This run started from an antibody Fv, a heavy chain (HC) paired with a light chain (LC), placed against a cytochrome c domain-containing protein from Acidobacteriota. Proteins of this family typically hold heme through a Cys-X-X-Cys-His motif.

Target: MSIPRLALAVLLCGATLAAQPKKEPPPFGGDYPKYWLDVCARCHGVNGNGRDNAGSPLPDNGFDFTDSRKAGRKKDSDWVRITLEGKEKMPAFKGKLTPEQAQKMVTDIIRPFGARH
Starting design: VH: DVQLQESGPSLVKPSQTLSLTCSVTGDSITSSFWSWIRKFPGNRLEYMGYVTPSGSTRYNPSLKSRISITRDTSKNQYYLDLNSVTTEDTATYYCANLHEGYWGQGTLVTVSA VL: DIVLTQSPATLSVTPGNSVSLSCRASQSVNALLHWYQQKSHESPRLLIKAANTRASGIPSRFSGSGSGTDFTLSINSVETEDFGMYFCQQSGVFPETFGGGTKLEIK

A model of the two together, with the target as the first chain:
């Protein structure tokens, strides 16, 4: 029953400069679901809808990846770029994630959020 | 490599505001989430709230809007204000980056007349 | 708030033996359950992140397992430096919450 969800982190990130990337690979040996839960979900929500498990808006949330109409208008390359370079309130992840890892996050984690049951 | 250090008064009178500073070295406070946590006598820990990279905050509802977390990015510091304290607020206060597991040394604040 | 229930409250062990500590969450926290050690008058020390990932510098005798609601910290061949308090912490549901702790003491 699991249908891949597709989503884009069009999150407003206003940081003037994202922290220098950590020198180590992504936590958890590249376990992208855990990376999402641990790093991304703090703003985007476990389910990619910008809300916590009680349904309240999270701070600095932005794009609702479960909105398949809005997600369908975004290219994977847009989301990879925003992930790596940051935008407004979303910090940059270059140096923490490679472009290939960011694409894998988009393909395997973010896009599936746009699927409906 | 990353270090956090709490500073502020160790004694506060009831009804006053408890104000603490966390000084962070080795990382920018705009790069992560930064928290305040307290440990009561009897070893119970309570999460108080956090500030995000953009400066947004979220607070534990148990604190009934008495809490304010602020920061000064030019000093790489963030702050706790807890208003209208009572003796029930006596605790060791920690600043922390829970995601990375970095904690300050903790500072005991006693609320007493 | 998610309640984390740790058992046992106290665990007496002879150095060299292995132990397991339990943490149960009142609802699922996915894999977002972390383990800390805290000795008297010290700051908490992160041992295990996200159920089963050792933090940097943590000896391999520490390991974690579980997901959802049931989590275990295992210490293989306990050493004298391991005695102290152990607590779990969840970050899956705001506000983050902490377990009441398990005291590991010499038998």
């Amino acid at each position: 029953m699991s249908i891949p969800r597709l989503a884009l982190a069009v999150l407003l990130c206003g940081a003037t400069l994202a922290a220098q990337p950590k020198k180590e690979p992504p936590p958890f040996g590249g376990d992208y679901p855990k990376y999402w839960l641990d790093v991304c979900a703090r703003c985007h929500g476990v389910n990619g809808n910008g809300r916590d498990n009680a349904g309240s808006p999270l701070p600095d949330n932005g794009f609702d990846f479960t909105d398949s109409r809005k997600a369908g208008r975004k290219k994977d390359s847009d989301w990879v770029r925003i992930t790596l370079e940051g935008k407004e309130k979303m910090p940059a992840f270059k140096g923490k994630l490679t472009p290939e890892q960011a694409q894998k996050m988009v393909t395997d984690i973010i896009r599936p959020f746009g699927a409906r049951h | 490599d990353v270090q956090l250090q709490e500073s502020g008064p160790s004694l506060v009178k009831p009804s006053q505001t408890l104000s603490l500073t966390c000084s962070v070295t080795g990382d920018s406070i705009t790069s992560s989430f930064w928290s305040w946590i307290r440990k009561f006598p009897g070893n119970r820990l309570e999460y108080m709230g956090y500030v995000t990279p953009s400066g947004s905050t979220r607070y534990n509802p148990s604190l009934k809007s008495r809490i304010s977390i602020t920061r000064d990015t030019s000093k790489n510091q963030y702050y706790l204000d807890l208003n209208s304290v009572t003796t029930e607020d006596t605790a060791t206060y920690y600043c922390a980056n829970l995601h990375e597991g970095y904690w300050g040394q903790g500072t005991l604040v006693t609320v007493s007349a | 708030d998610i309640v984390l229930t740790q058992s046992p409250a106290t665990l007496s062990v002879t150095p060299g033996n292995s132990v397991s500590l339990s943490c149960r969450a009142s609802q699922s926290v996915n894999a977002l359950l972390h383990w800390y050690q805290q000795k008297s008058h010290e700051s908490p020390r992160l041992l295990i992140k996200a159920a089963n990932t050792r933090a940097s510098g943590i000896p391999s005798r520490f390991s974690g397992s579980g997901s959802g609601t049931d989590f275990t910290l295992s210490i293989n061949s306990v050493e004298t430096e391991d005695f102290g308090m152990y607590f779990c912490q969840q970050s899956g549901v705001f506000p983050e919450t902490f377990g009441g702790g398990t005291k590991l003491e010499i038998k």

Residues are numbered sequentially along each chain. Every structure and every outcome described here was computed, not measured, so whether any of these designs really binds is unknown.

In the starting model, the HC covered the target's loops. HC Phe33 lay against target Arg42 and Cys43, and Tyr50 against Pro59. HC Thr52, Ser54 and Ser56 all hydrogen-bonded to Asp60, with Ser54 also touching Lys89, while Arg58 formed a salt bridge with Asp52. HC His99 reached Asp38 and Val39. The LC sat over a helix and a nearby loop: Leu32 against Leu37 and Asp38, Lys49 paired with Asp38, Asn52 hydrogen-bonded to Lys34, and Ala50 and Thr53 against Phe28.

## HC H99F with LC A31S

This variant paired H99F in HC CDR3 with A31S in LC CDR1. It was a far poorer predicted binder than the parent, which was kept. His99 had hydrogen-bonded to target Asp38 and touched Val39; LC Ala31 had only grazed Lys34. The model no longer settled on a reliable placement, so no new contacts can be read. An apolar ring beside charged Asp38 is a plausible cost, but the two substitutions were not separated.

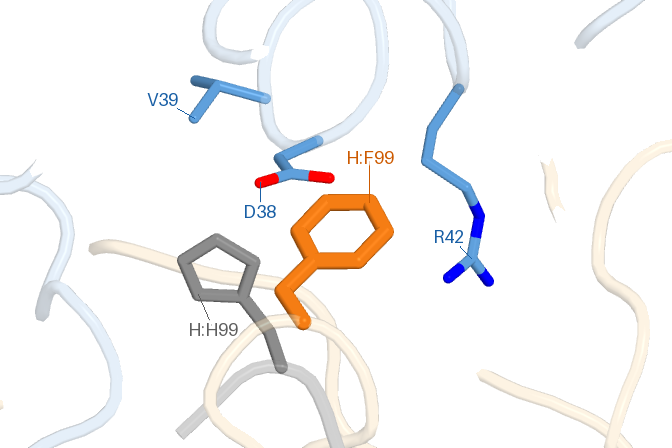
HC H99F near target Asp38, Val39 and Arg42, with the old side chain gray, the new one orange and the target's residues blue. Throughout, dashed lines are the polar contacts of just the one model drawn; the text follows the consensus of the predictions, so the two can differ.

## LC L32V

L32V shortened a side chain in LC CDR1. Its predicted effect was strongly negative, and the parent stayed in place. Leu32 had rested on target Leu37 and Asp38; with valine, the binding arrangement became uncertain. The likely reason is size: valine is shorter and has less surface to offer Leu37.

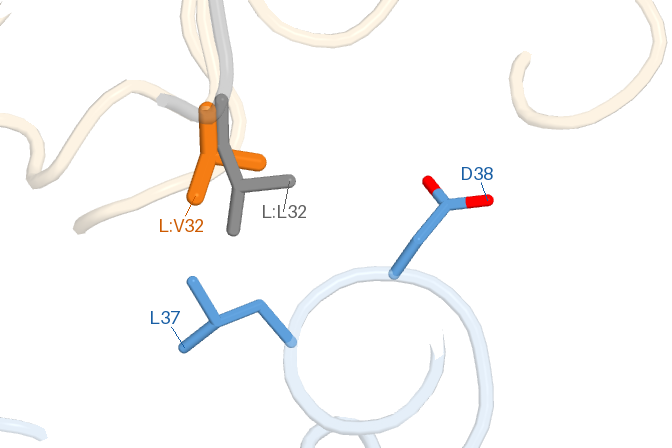
LC L32V, laid onto the earlier design's pose, with target Leu37 and Asp38.

## HC S56I

S56I replaced a small polar residue in HC CDR2 with a branched, greasy one. It was predicted to be very harmful, so the parent was unchanged. Ser56 had hydrogen-bonded to target Asp60, and the variant gave no dependable pose. Isoleucine's side chain cannot hydrogen-bond, which probably leaves the charged Asp60 less well satisfied.

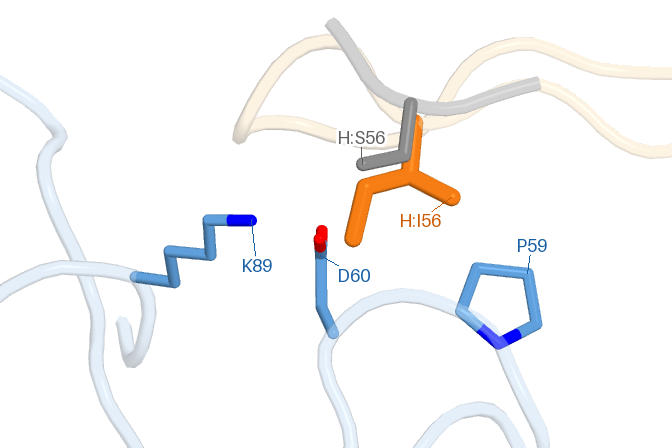
HC S56I, laid onto the earlier design's pose, with target Pro59, Asp60 and Lys89.

## HC F33L with LC G92N

Here F33L in HC CDR1 was combined with G92N in LC CDR3. The pair ranked worse in the predictions, and the parent was retained. Phe33 had lain against target Arg42 and Cys43, while LC Gly92 made only marginal contact with Asn53. The new placement was unreliable. Loss of the aromatic ring beside Arg42 may have contributed, though Asn92 could equally be involved.

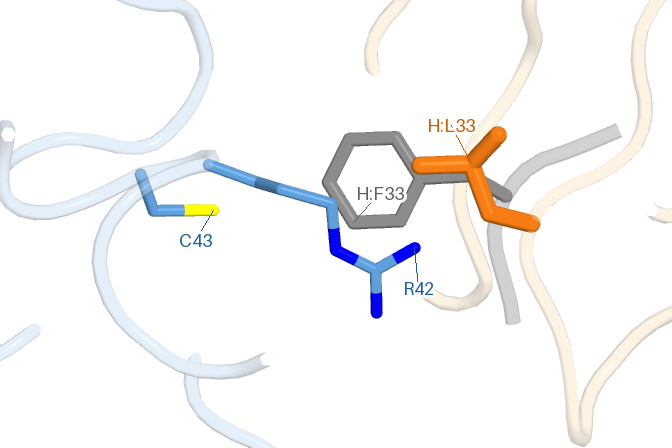
HC F33L, laid onto the earlier design's pose, with target Arg42 and Cys43.

## HC S31G with HC R58Y

Two HC substitutions were made together, S31G in CDR1 and R58Y in CDR2. The variant was predicted to bind far less well than the parent, which carried on. Ser31 had no steady contact with the target, whereas Arg58 formed a salt bridge with target Asp52 and covered Pro59. Tyrosine carries no positive charge to pair with Asp52, a likely but unisolated cause of the drop.

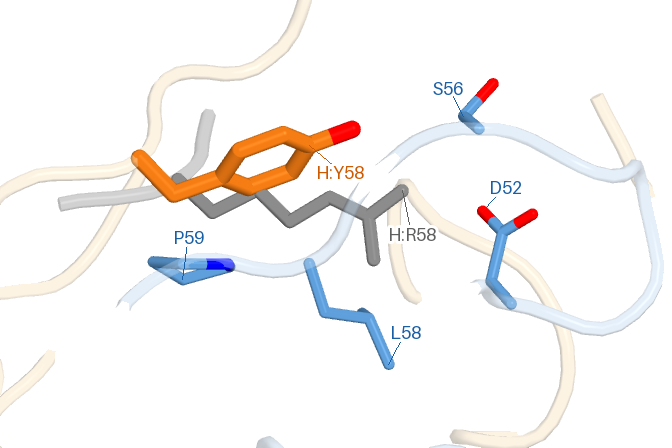
HC R58Y with the target's Asp52, Ser56, Leu58 and Pro59.

## LC L32M with LC V93I

L32M in LC CDR1 was joined by V93I in LC CDR3. This was a better predicted binder, and it became the new parent. Met32 kept its predecessor's contacts with target Leu37 and Asp38, and Ile93, like Val93, only brushed Asn53. The contacts therefore do not explain the gain, and it cannot be assigned to either substitution. Methionine at least retains a long apolar side chain over Leu37, which valine did not.

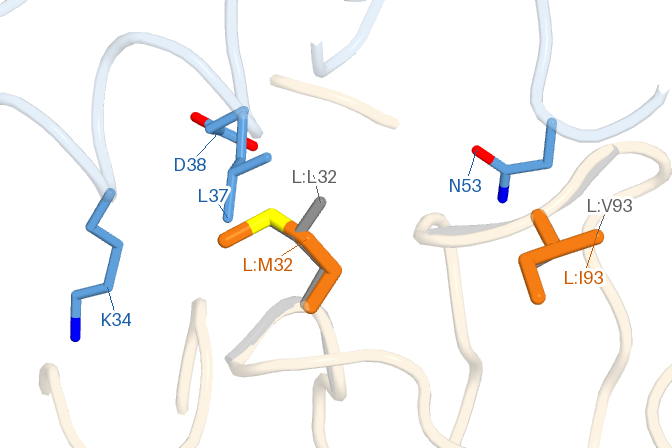
LC L32M and V93I, with the old binder laid onto the new pose, near target Lys34, Leu37, Asp38 and Asn53.

## LC G92L

G92L gave LC CDR3 a side chain where there had been none. It ranked better than the parent in the predictions and replaced it. Gly92 had made only slight contact with target Asn53; Leu92 now rested on Leu37. Burying one apolar side chain against another is the probable source of the improvement.

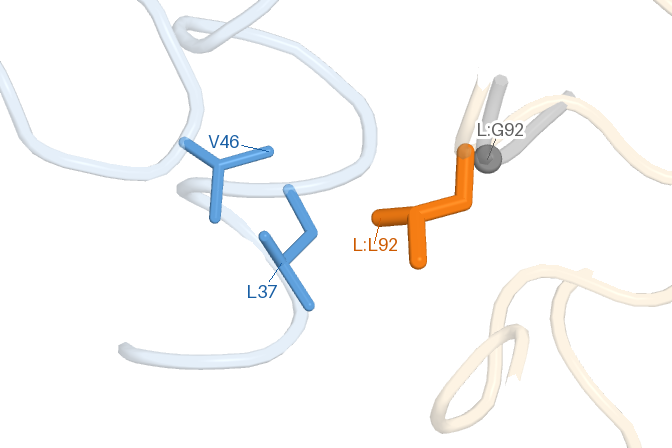
LC G92L with target Leu37 and Val46.

## HC F33Y with LC N30Q

This variant combined F33Y in HC CDR1 with N30Q in LC CDR1. It was a poorer predicted binder, and the parent held its place. Both new residues kept the old contacts, Tyr33 with target Arg42 and Gln30 with Leu37. HC His99, however, lost its hydrogen bond to the backbone of Asp38. That loss may matter, but the contacts do not show which substitution was responsible.

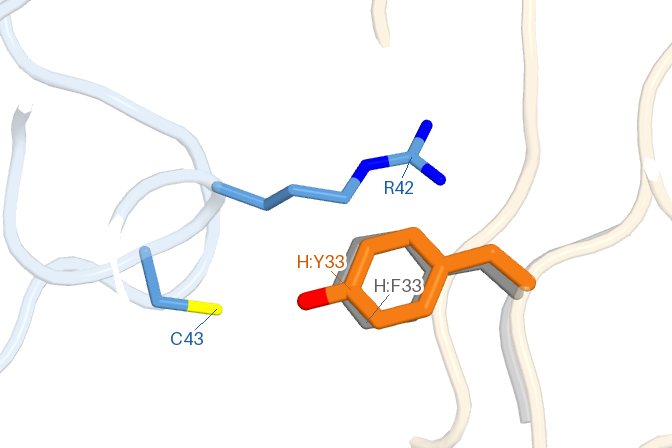
HC F33Y with target Arg42 and Cys43.

## HC R58H with LC I93V

R58H in HC CDR2 came with I93V, which returned that LC position to its original residue. The combination was predicted to diminish binding severely, and the parent was kept. His58 still touched target Pro59 but lost the salt bridge to Asp52, and Val93 made less of Asn53 than Ile93 had. HC His99 also gave up its hydrogen bond to the Asp38 backbone while gaining contact with Val39. Histidine is mostly neutral at physiological pH, so weaker charge pairing with Asp52 is a reasonable partial explanation.

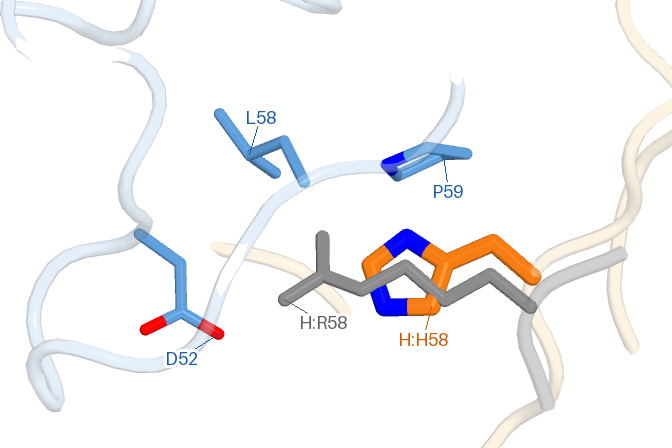
HC R58H with target Asp52, Leu58 and Pro59.

## LC N52D

N52D introduced a negative charge into LC CDR2. It was predicted to be harmless, ranking level with the parent, and was not carried forward. Asn52 had hydrogen-bonded to target Lys34; Asp52 formed a salt bridge with the same lysine. The chemistry suits the site, but one favorable polar contact seems simply to have replaced another.

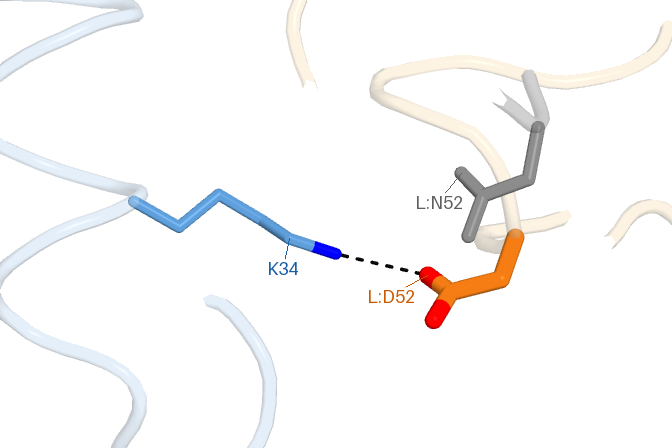
LC N52D with target Lys34.

## HC H99T with LC N52D

N52D returned, this time alongside H99T in HC CDR3. Together they were predicted to boost binding, and this variant became the parent. LC Asp52 again paired with target Lys34. HC Thr99 gave up His99's hydrogen bonds to Asp38 and kept only light contact with Asp38, Val39 and Arg42. Elsewhere, the HC Ser31 backbone hydrogen-bonded to Lys96, HC Pro53 met Pro91 and LC Lys49 touched Phe28, although HC Thr52 lost its packing against Asp60. Since N52D alone was neutral, H99T appears to matter, perhaps because a smaller residue lets the surroundings settle.

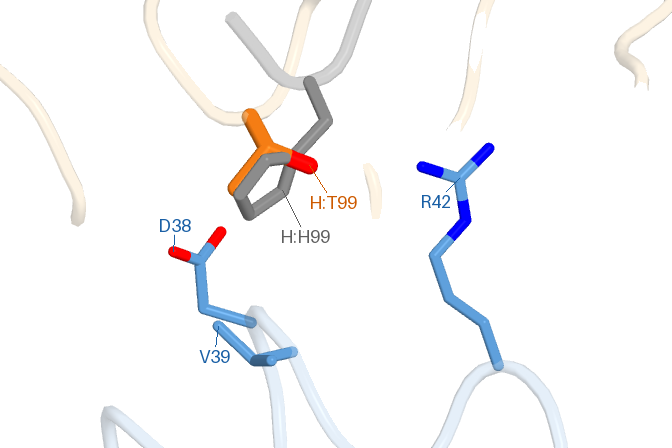
HC H99T with target Asp38, Val39 and Arg42.

## HC F33P

F33P put a proline in HC CDR1. The predicted effect was strongly negative, and the parent remained. Pro33 still touched target Arg42 but lost Cys43; the whole pose shifted, and LC Asn30 came away from Leu37. Proline is smaller and not aromatic, so it probably fills this spot poorly.

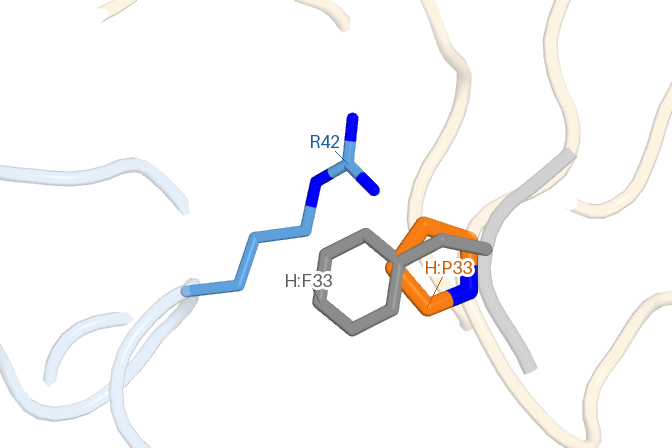
HC F33P, with the old binder laid onto the new pose, near target Arg42.

## HC S54I

S54I placed a bulky apolar residue in HC CDR2. It ranked far worse in the predictions, leaving the parent as it was. Ser54 had hydrogen-bonded to target Asp60 and touched Lys89. Ile54 lay against both but could not replace the hydrogen bond, the pose moved, and HC Phe33 lost Cys43. A greasy side chain between two charged residues is a likely mismatch.

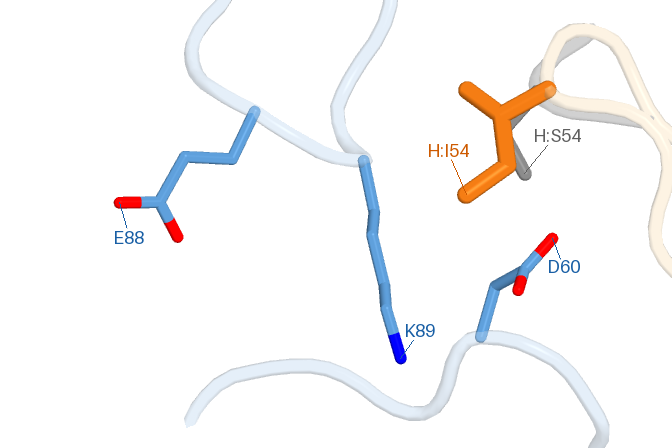
HC S54I with target Asp60, Glu88 and Lys89.

## HC S56D with LC I93L

S56D in HC CDR2 was tested with I93L in LC CDR3. The pair made a far poorer predicted binder, and the parent stood. Ser56's hydrogen bond to target Asp60 gave way to a like charge close by. Asp56 did gain a salt bridge with Lys89, HC Tyr50 and Thr52 picked up contacts with Pro59 and Asp60, and Leu93 stayed on Asn53. Repulsion between the two aspartates probably outweighed these gains.

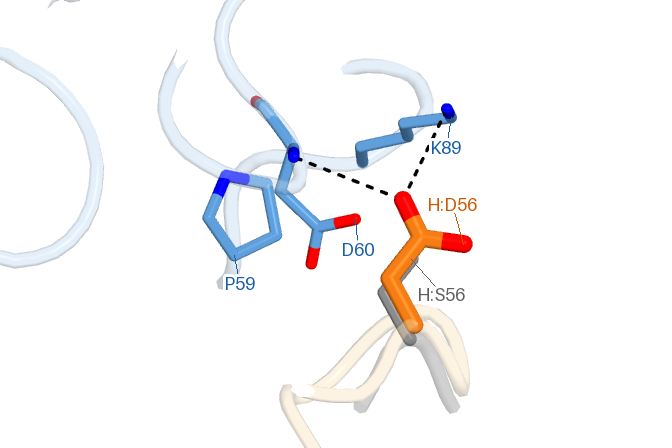
HC S56D with target Pro59, Asp60 and Lys89.

## HC F33A with LC A50F

F33A trimmed HC CDR1 while A50F enlarged LC CDR2. This variant was predicted to be very harmful, and the parent was retained. Phe33 had covered target Arg42 and Cys43; Ala50 had sat against Phe28 and Lys34, with its backbone hydrogen-bonded to Lys34. No trustworthy pose emerged. Lost bulk at one site and crowding at the other are both plausible, and the result does not separate them.

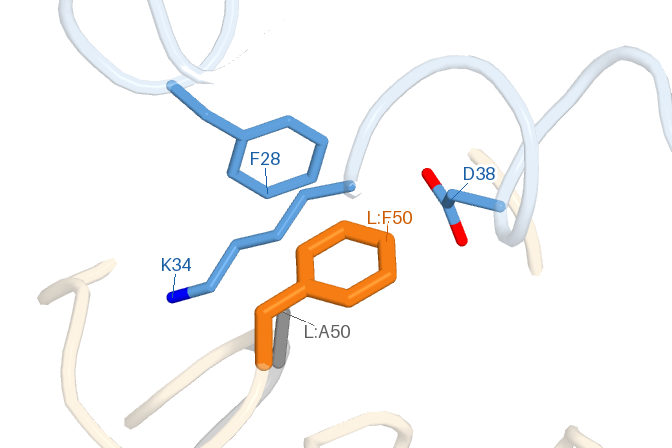
LC A50F, laid onto the earlier design's pose, with target Phe28, Lys34 and Asp38.

## HC S54D

S54D set an acidic residue in HC CDR2. It was a much poorer predicted binder than the parent, which was unchanged. Ser54 had hydrogen-bonded to target Asp60 and touched Lys89; the variant's placement was unreliable. A second negative charge near Asp60 is the likely problem, even with Lys89 nearby.

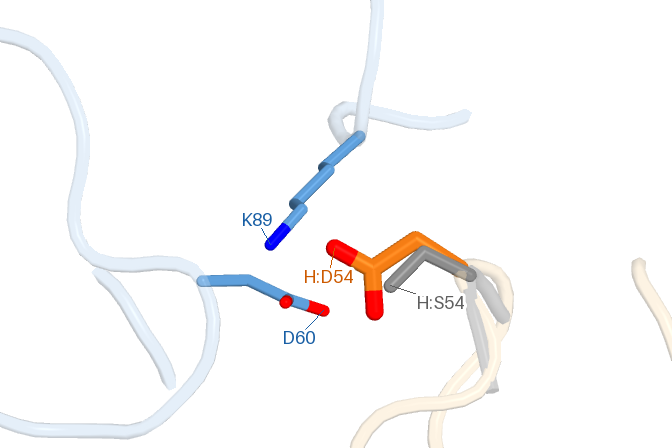
HC S54D, laid onto the earlier design's pose, with target Asp60 and Lys89.

## The final design

The best design was therefore the one carrying HC H99T and LC L32M, N52D, G92L and V93I. It ranked far better than the starting design, with a confidently predicted interface.

Final design: VH: DVQLQESGPSLVKPSQTLSLTCSVTGDSITSSFWSWIRKFPGNRLEYMGYVTPSGSTRYNPSLKSRISITRDTSKNQYYLDLNSVTTEDTATYYCANLTEGYWGQGTLVTVSA VL: DIVLTQSPATLSVTPGNSVSLSCRASQSVNAMLHWYQQKSHESPRLLIKAADTRASGIPSRFSGSGSGTDFTLSINSVETEDFGMYFCQQSLIFPETFGGGTKLEIK

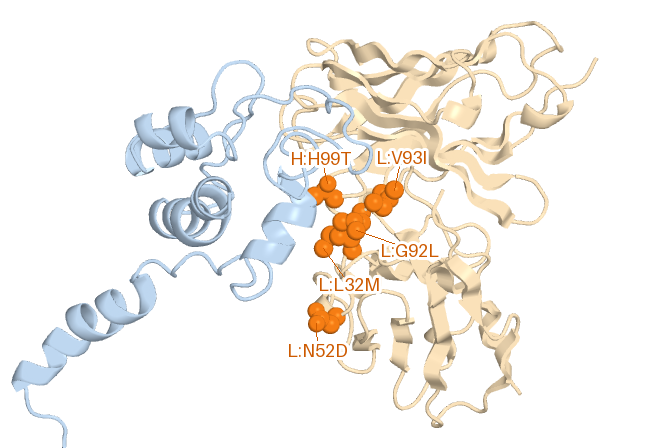
The whole final complex, target pale blue and binder pale orange, with the side chains that differ from the start as orange spheres.

## What this target wants from a binder

Around target Asp60, the predictions favor small, neutral, polar side chains. HC Ser54 and Ser56 both hydrogen-bond there, and isoleucine or aspartate at either position did badly, though S56D was tested only with a partner. Opposite target Asp52, they favor a firm positive charge: both replacements of HC Arg58 fared far worse, each in combination with another change.

Beside Arg42 and Cys43, phenylalanine at HC 33 is the best choice seen. Proline failed alone; leucine, tyrosine and alanine failed in pairs, so the evidence against those three is less direct.

Target Leu37 favors long apolar side chains from the LC. Leucine at 92 helped by itself, valine at 32 hurt, and methionine at 32 belonged to a successful pair. Near Lys34, Asn or Asp at LC 52 serves about equally well. At HC 99, threonine looks preferable to histidine in the company of LC Asp52, while phenylalanine appeared only in a failed pair. LC Ala50 is best left small, with the caution that its enlargement was never tested alone.

Above all, the predictions advise against placing acidic or greasy residues beside Asp60, giving up the charge that meets Asp52, or shortening the side chains that cover Leu37.